Redesigning a minibinder for a Rhizobium BON domain protein

The target, a BON domain-containing protein from an unclassified Rhizobium, perhaps one domain of it: MVMPERNFHGLRPQSDLETPNGASLETRVANALAKDGSLDASNIVVIDVNGQITLRGAVSSKAEARRATEVAGSIDGVSSIVNDLEIVAGNG

The starting design, a 92-residue minibinder: SNFFGLSEEKILIKKDKNGKPLVIADKGGEVKDIAKILAEKAKSITSKEELEEAVKEIVEKHPNAVGYEVVELPPDDPKYPLVWEVTIIFKN

The site combined a target strand, running through S80, I81, V82 and N83, with a helix carrying T69, E70 and G73 on one side and target Q52 on the other. The binder's third strand paired with the target strand through backbone hydrogen bonds from V23 and A25, continued by K27 in the following loop. Binder L22 and I24 faced the target helix, while K32 and K36, on the binder's first helix, reached target Q52.

Every structure here is a model, and every statement about binding is a prediction drawn from the modelled interface, not a measurement.

The first candidate, K20R/K36R, left predicted affinity about the same. Binder R36 kept lysine's packing on target Q52 and added a hydrogen bond to it, while R20 came within grazing distance of target G73 and its neighbors. Binder K27, however, lost its hydrogen bond to the target L85 backbone. The starting sequence remained the working design.

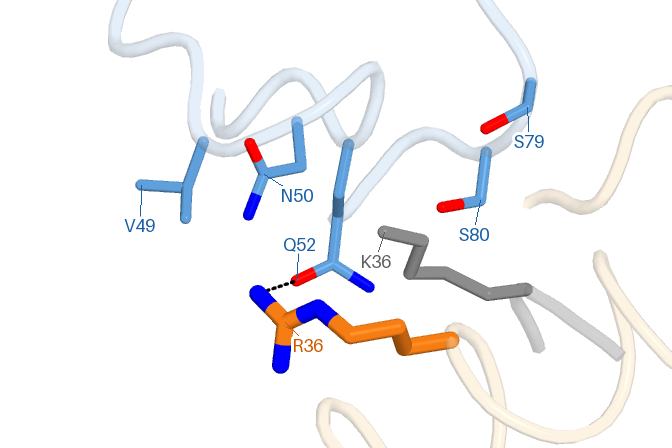
K36R near target V49, N50 and Q52, with the old side chain gray, the new one orange and target residues blue. Only one of the repeated predictions is pictured each time, with dashes for its possible hydrogen bonds; the text follows the consensus of the predictions, so the two can differ.

L22Y/A25K was computed to be unfavorable. Binder L22 had rested on target G73, and A25 on target V82 within the strand pairing. Larger side chains may have crowded these spots, but the candidate had no reliable binding pose to show it.

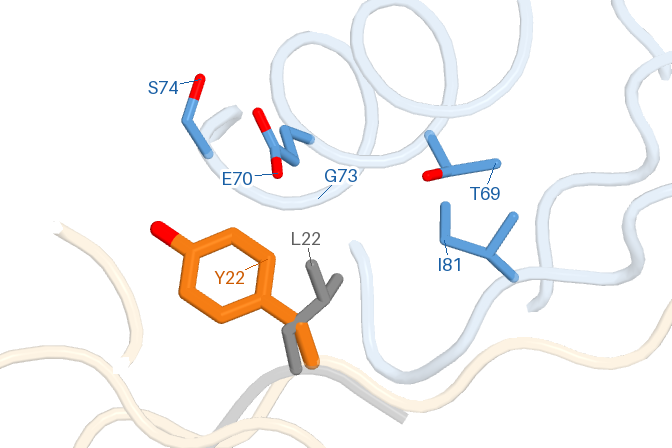
L22Y laid onto the earlier design's pose, beside target T69, E70, G73 and I81.

With A39L, the modelled interaction got weaker. This alanine in the binder's first helix had just brushed target S79 and S80. The leucine version could not be placed with confidence, perhaps because there was little room for a branched side chain.

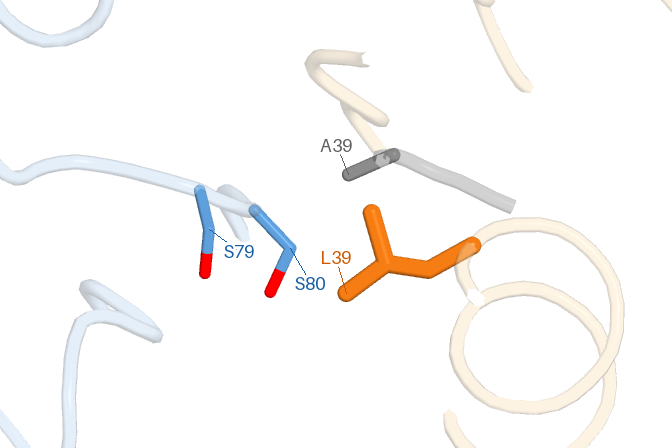
A39L beside target S79 and S80.

K32A increased predicted affinity by a large margin. Binder residue 32 kept its backbone hydrogen bond to target Q52 but gave up lysine's packing on target V82, and binder K27 lost its hydrogen bonds to target N83 and L85. Those losses do not explain the gain, though alanine favors helices and may have fitted more easily than a long, charged chain. This became the working design.

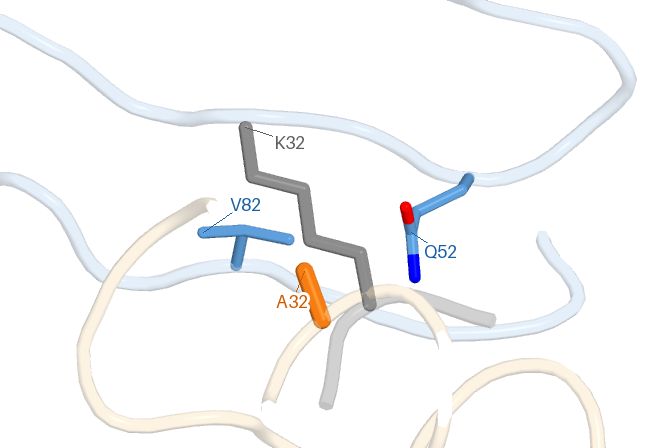
K32A beside target Q52 and V82.

K27G/P81V made the modelled interaction stronger. Binder residue 27 only skimmed target V82 and N83 before and after, and binder residue 81, in the fifth strand, never held a steady contact. Glycine's flexibility or valine's preference for strands might have helped, but the contacts were silent on this. Both substitutions joined the working design, in which A32 now packed on target V82.

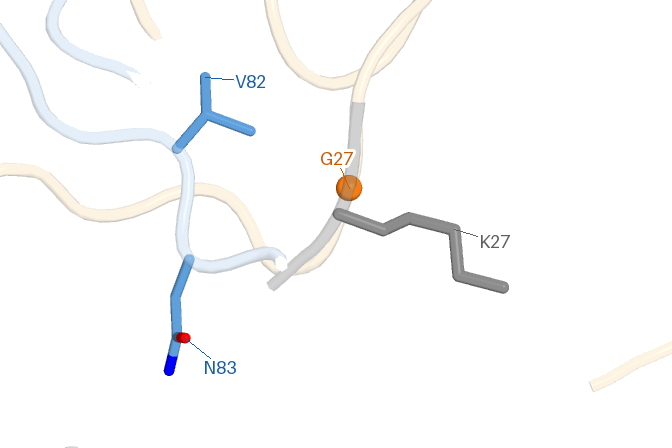
K27G beside target V82 and N83.

Predicted affinity decreased with V23L/Y80L. Binder L23 kept the backbone bond to target I81, while binder loop residue 80 lost its faint contact with target E70. The salt bridge from binder K14 to that glutamate also went, as did a potentially repulsive approach by binder D76.

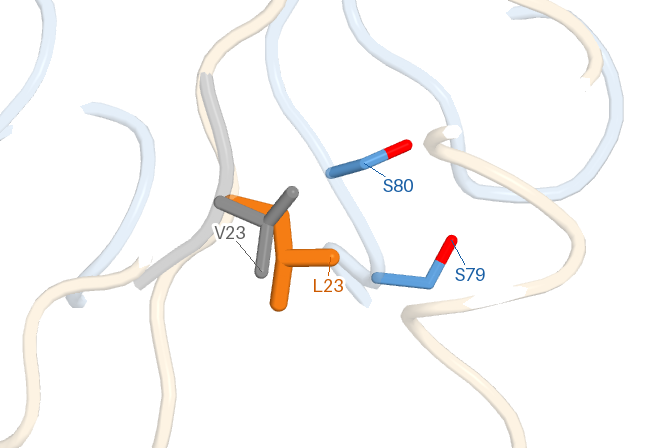
V23L beside target S79 and S80.

D26H/K36S was computed to be strongly unfavorable. Binder loop residue D26 had lightly touched target N83, and K36 had by now only glancing contacts around target Q52. No dependable pose emerged, and such light contacts offered little explanation.

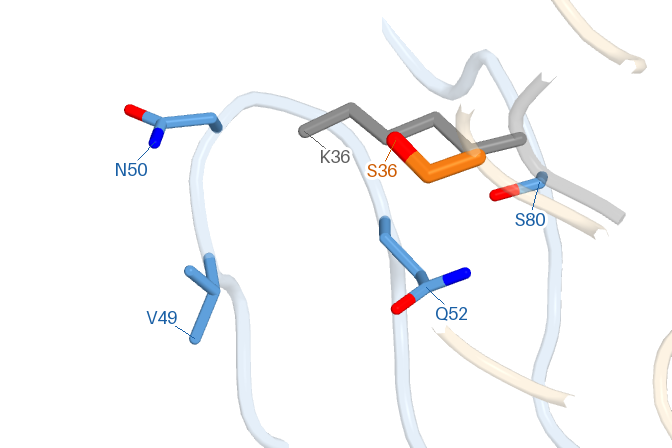
K36S near target V49, N50, Q52 and S80.

The modelled interaction got much weaker with K14Y/D26Y. Binder Y26 packed against target N83, which aspartate had only grazed, but Y14, in the second strand, lost lysine's salt bridge to target E70. The missing charge may have mattered, although neither substitution was tested alone.

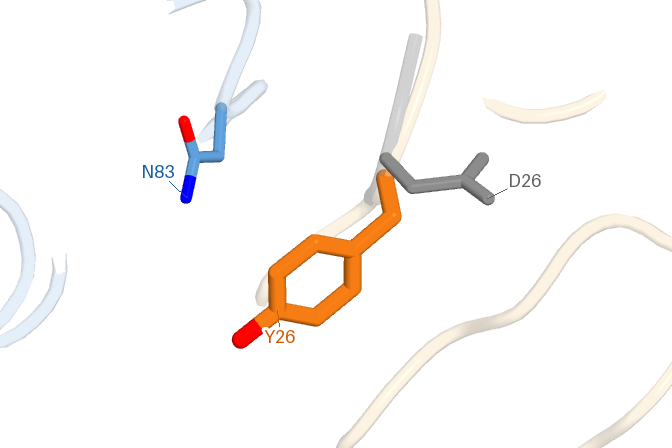
D26Y beside target N83.

For V23Y/K36N, predicted affinity decreased sharply. Binder Y23 packed on target S80 and extended the backbone pairing to target S79, and binder L22 gained packing nearby. Meanwhile, the shorter N36 retained only a light touch on target Q52, and binder D76 lost its salt bridge to target R66. Extra contacts along the strand were evidently not enough.

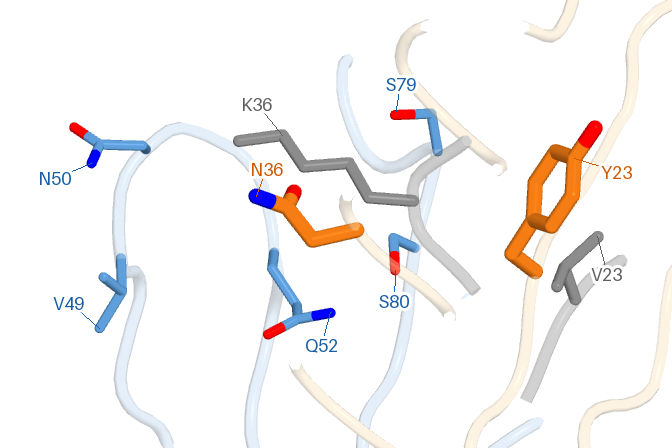
V23Y and K36N near target V49, N50, Q52, S79 and S80.

A25M/A35N was also computed to be highly unfavorable. Binder M25 preserved the strand pairing and packed on target V82. In the first helix, N35 hydrogen-bonded to the target I81 backbone, where alanine had only brushed target Q52 and S80. The added bulk may have shifted the binder, since K14 lost its salt bridge to target E70.

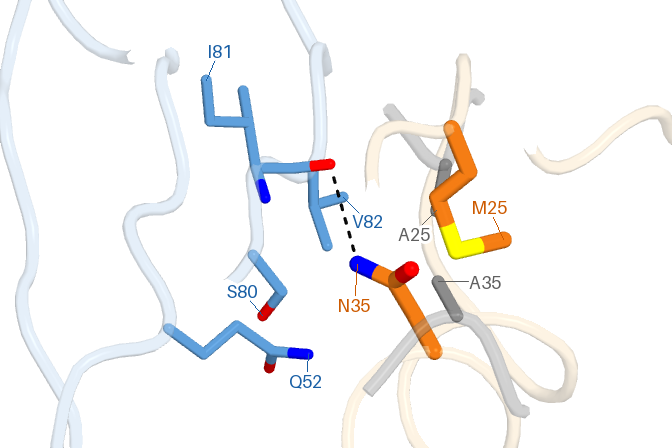
A25M and A35N beside target Q52, S80, I81 and V82.

K14S/A32E produced a large decrease in predicted affinity. Binder S14 no longer paired with target E70, while E32 made the same contacts as alanine with target Q52 and V82. Either the lost salt bridge or a charge placed against the hydrophobic valine could have been costly.

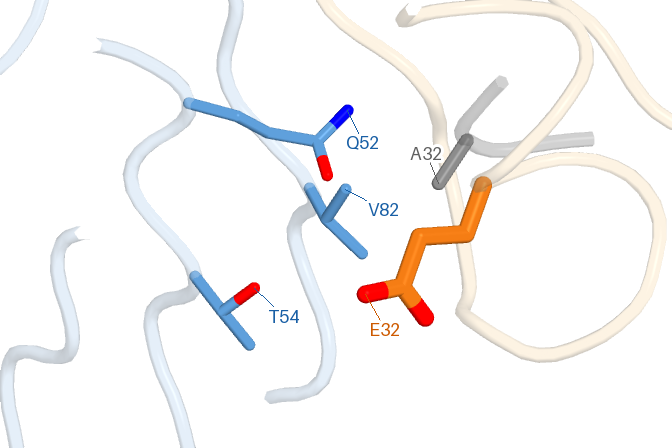
A32E beside target Q52, T54 and V82.

With A32T, the modelled interaction got weaker. Threonine kept the contacts with target Q52 and V82, but the binder's salt bridges to target E70 and R66 disappeared. Threonine branches close to the backbone and suits helices less well than alanine. Together with K32A, this suggested that binder position 32 preferred a very small side chain.

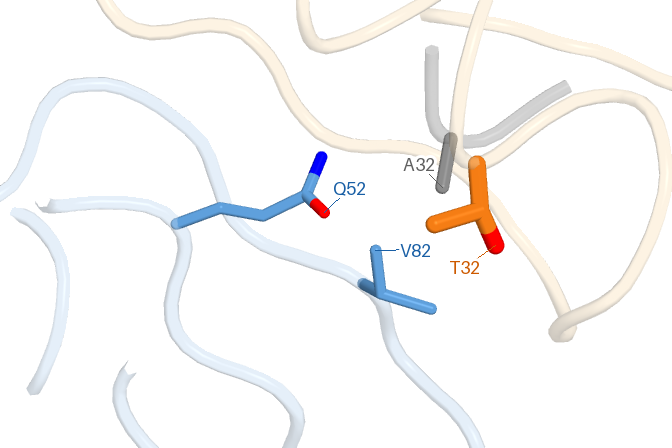
A32T beside target Q52 and V82.

V23F/A32Y was computed to be very unfavorable. It put aromatic rings at the binder positions that had bonded through their backbones to target I81 and Q52. Crowding was a plausible cause, but the model settled on no trustworthy pose.

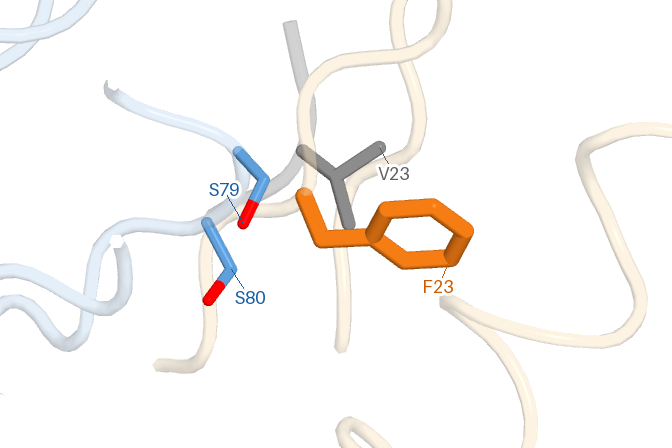
V23F beside target S79 and S80.

Predicted affinity decreased steeply with L22S. Leucine had covered target G73, whereas serine merely grazed target I81, and a new backbone bond from binder G27 to target N83 did not compensate. Glycine leaves an exposed patch on a helix, which a small polar side chain probably could not fill.

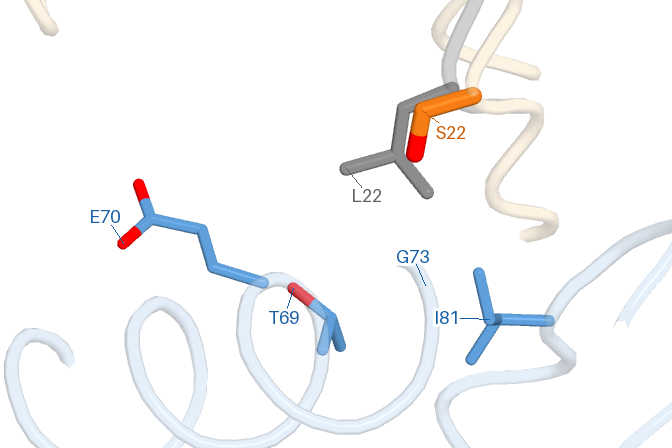
L22S near target T69, E70, G73 and I81.

I24Q/K36Q weakened the modelled interaction. Binder I24 had packed against target T69 and I81, which glutamine hardly touched. Binder Q36 gained packing on target Q52 and a hydrogen bond to the target V49 backbone, but the salt bridges to target E70 and R66 were lost. Poorer hydrophobic packing at position 24 may have contributed.

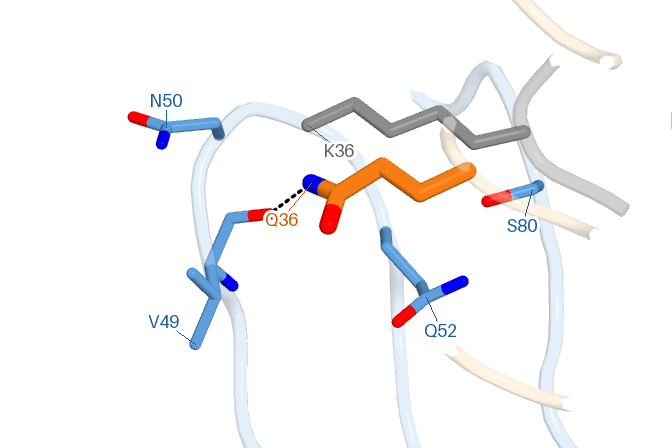
K36Q near target V49, N50, Q52 and S80.

G27A/A39S was computed to be markedly unfavorable. Binder A27 skimmed target V82 and N83 just as glycine had, while S39 packed more closely on target S79 and binder D76 lost its salt bridge to target R66. These modest changes did not clearly account for so large an effect.

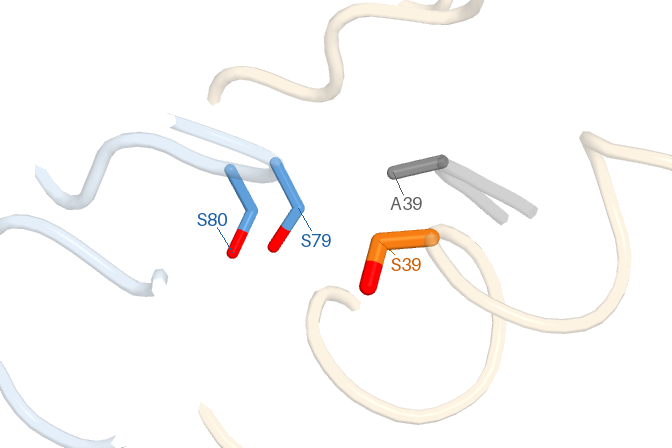
A39S beside target S79 and S80.

With I24W, the modelled interaction got far weaker. Isoleucine had sat between the target's helix and strand, against T69 and I81. Tryptophan gave no convincing pose, suggesting that hydrophobicity was not sufficient here and that size and shape mattered too.

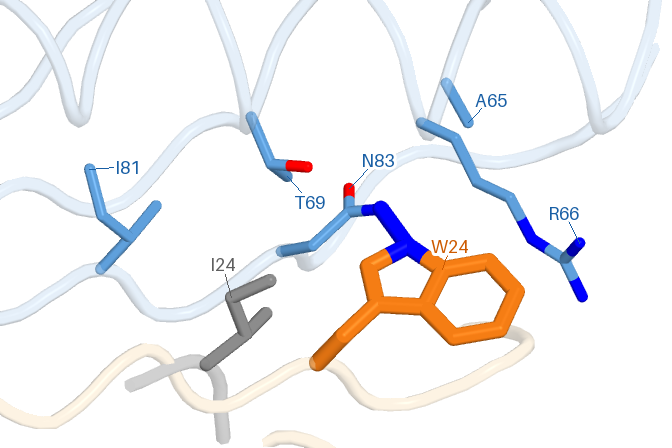
I24W among target A65, R66, T69, I81 and N83.

A25S/K36E left predicted affinity essentially unchanged. The small S25 maintained the backbone bonds to target I81 and N83, and binder G27 gained one to N83. Binder E36 stayed in loose contact around target Q52, which suggested that a positive charge was not essential there. The working design stayed as it was.

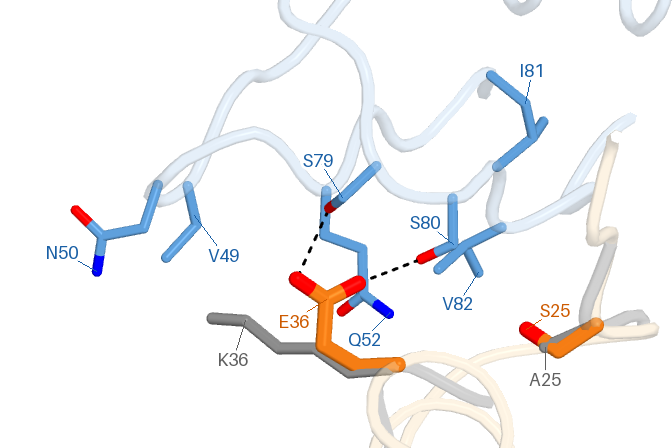
A25S and K36E near target N50, Q52, S80, I81 and V82.

V23S/G28P increased predicted affinity. Binder S23 hydrogen-bonded to target S80, which valine's side chain could not do, and extended the backbone pairing to target S79. Binder loop residue 28, which as glycine had brushed target V82, packed as proline on target D84 and may have stiffened the loop. Binder L22 gained packing on target V78, S79 and I81. Binder K14 lost its salt bridge to target E70, but binder D77 also left that like-charged residue's vicinity. The pair entered the working design together, so their contributions could not be separated.

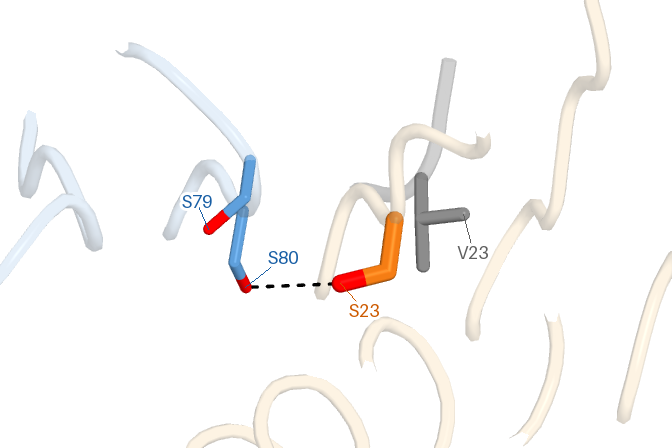
V23S beside target S79 and S80.

The best design overall carried V23S/K27G/G28P/K32A/P81V. It had a confidently modelled interface and far higher predicted affinity than the start.

Its sequence: SNFFGLSEEKILIKKDKNGKPLSIADGPGEVADIAKILAEKAKSITSKEELEEAVKEIVEKHPNAVGYEVVELPPDDPKYVLVWEVTIIFKN

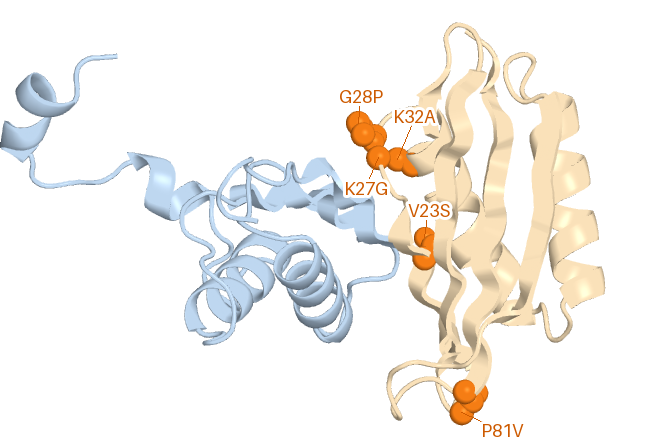
The final complex, with the target pale blue, the binder pale orange and side chains that differ from the start as orange spheres.

For this target, the predictions favor a binder strand whose positions 23 and 25 pair with the backbone of target S79, I81 and N83. They favor medium-sized aliphatic side chains alongside: leucine at binder position 22 over target G73, and isoleucine at 24 against target T69 and I81. Alanine is preferred at binder position 32, next to target Q52 and V82, and a small residue at 25. Serine at binder position 23 with proline at 28, and glycine at 27 with valine at 81, are supported only as pairs.

Binder position 36 appears to tolerate either charge, and the salt bridge to target E70 proved dispensable in the models. The predictions argue against shrinking binder L22 to serine, enlarging I24 to tryptophan, or adding bulk at binder positions 32 and 39. Aromatic substitutions along the pairing strand appeared only in candidates with lower predicted affinity.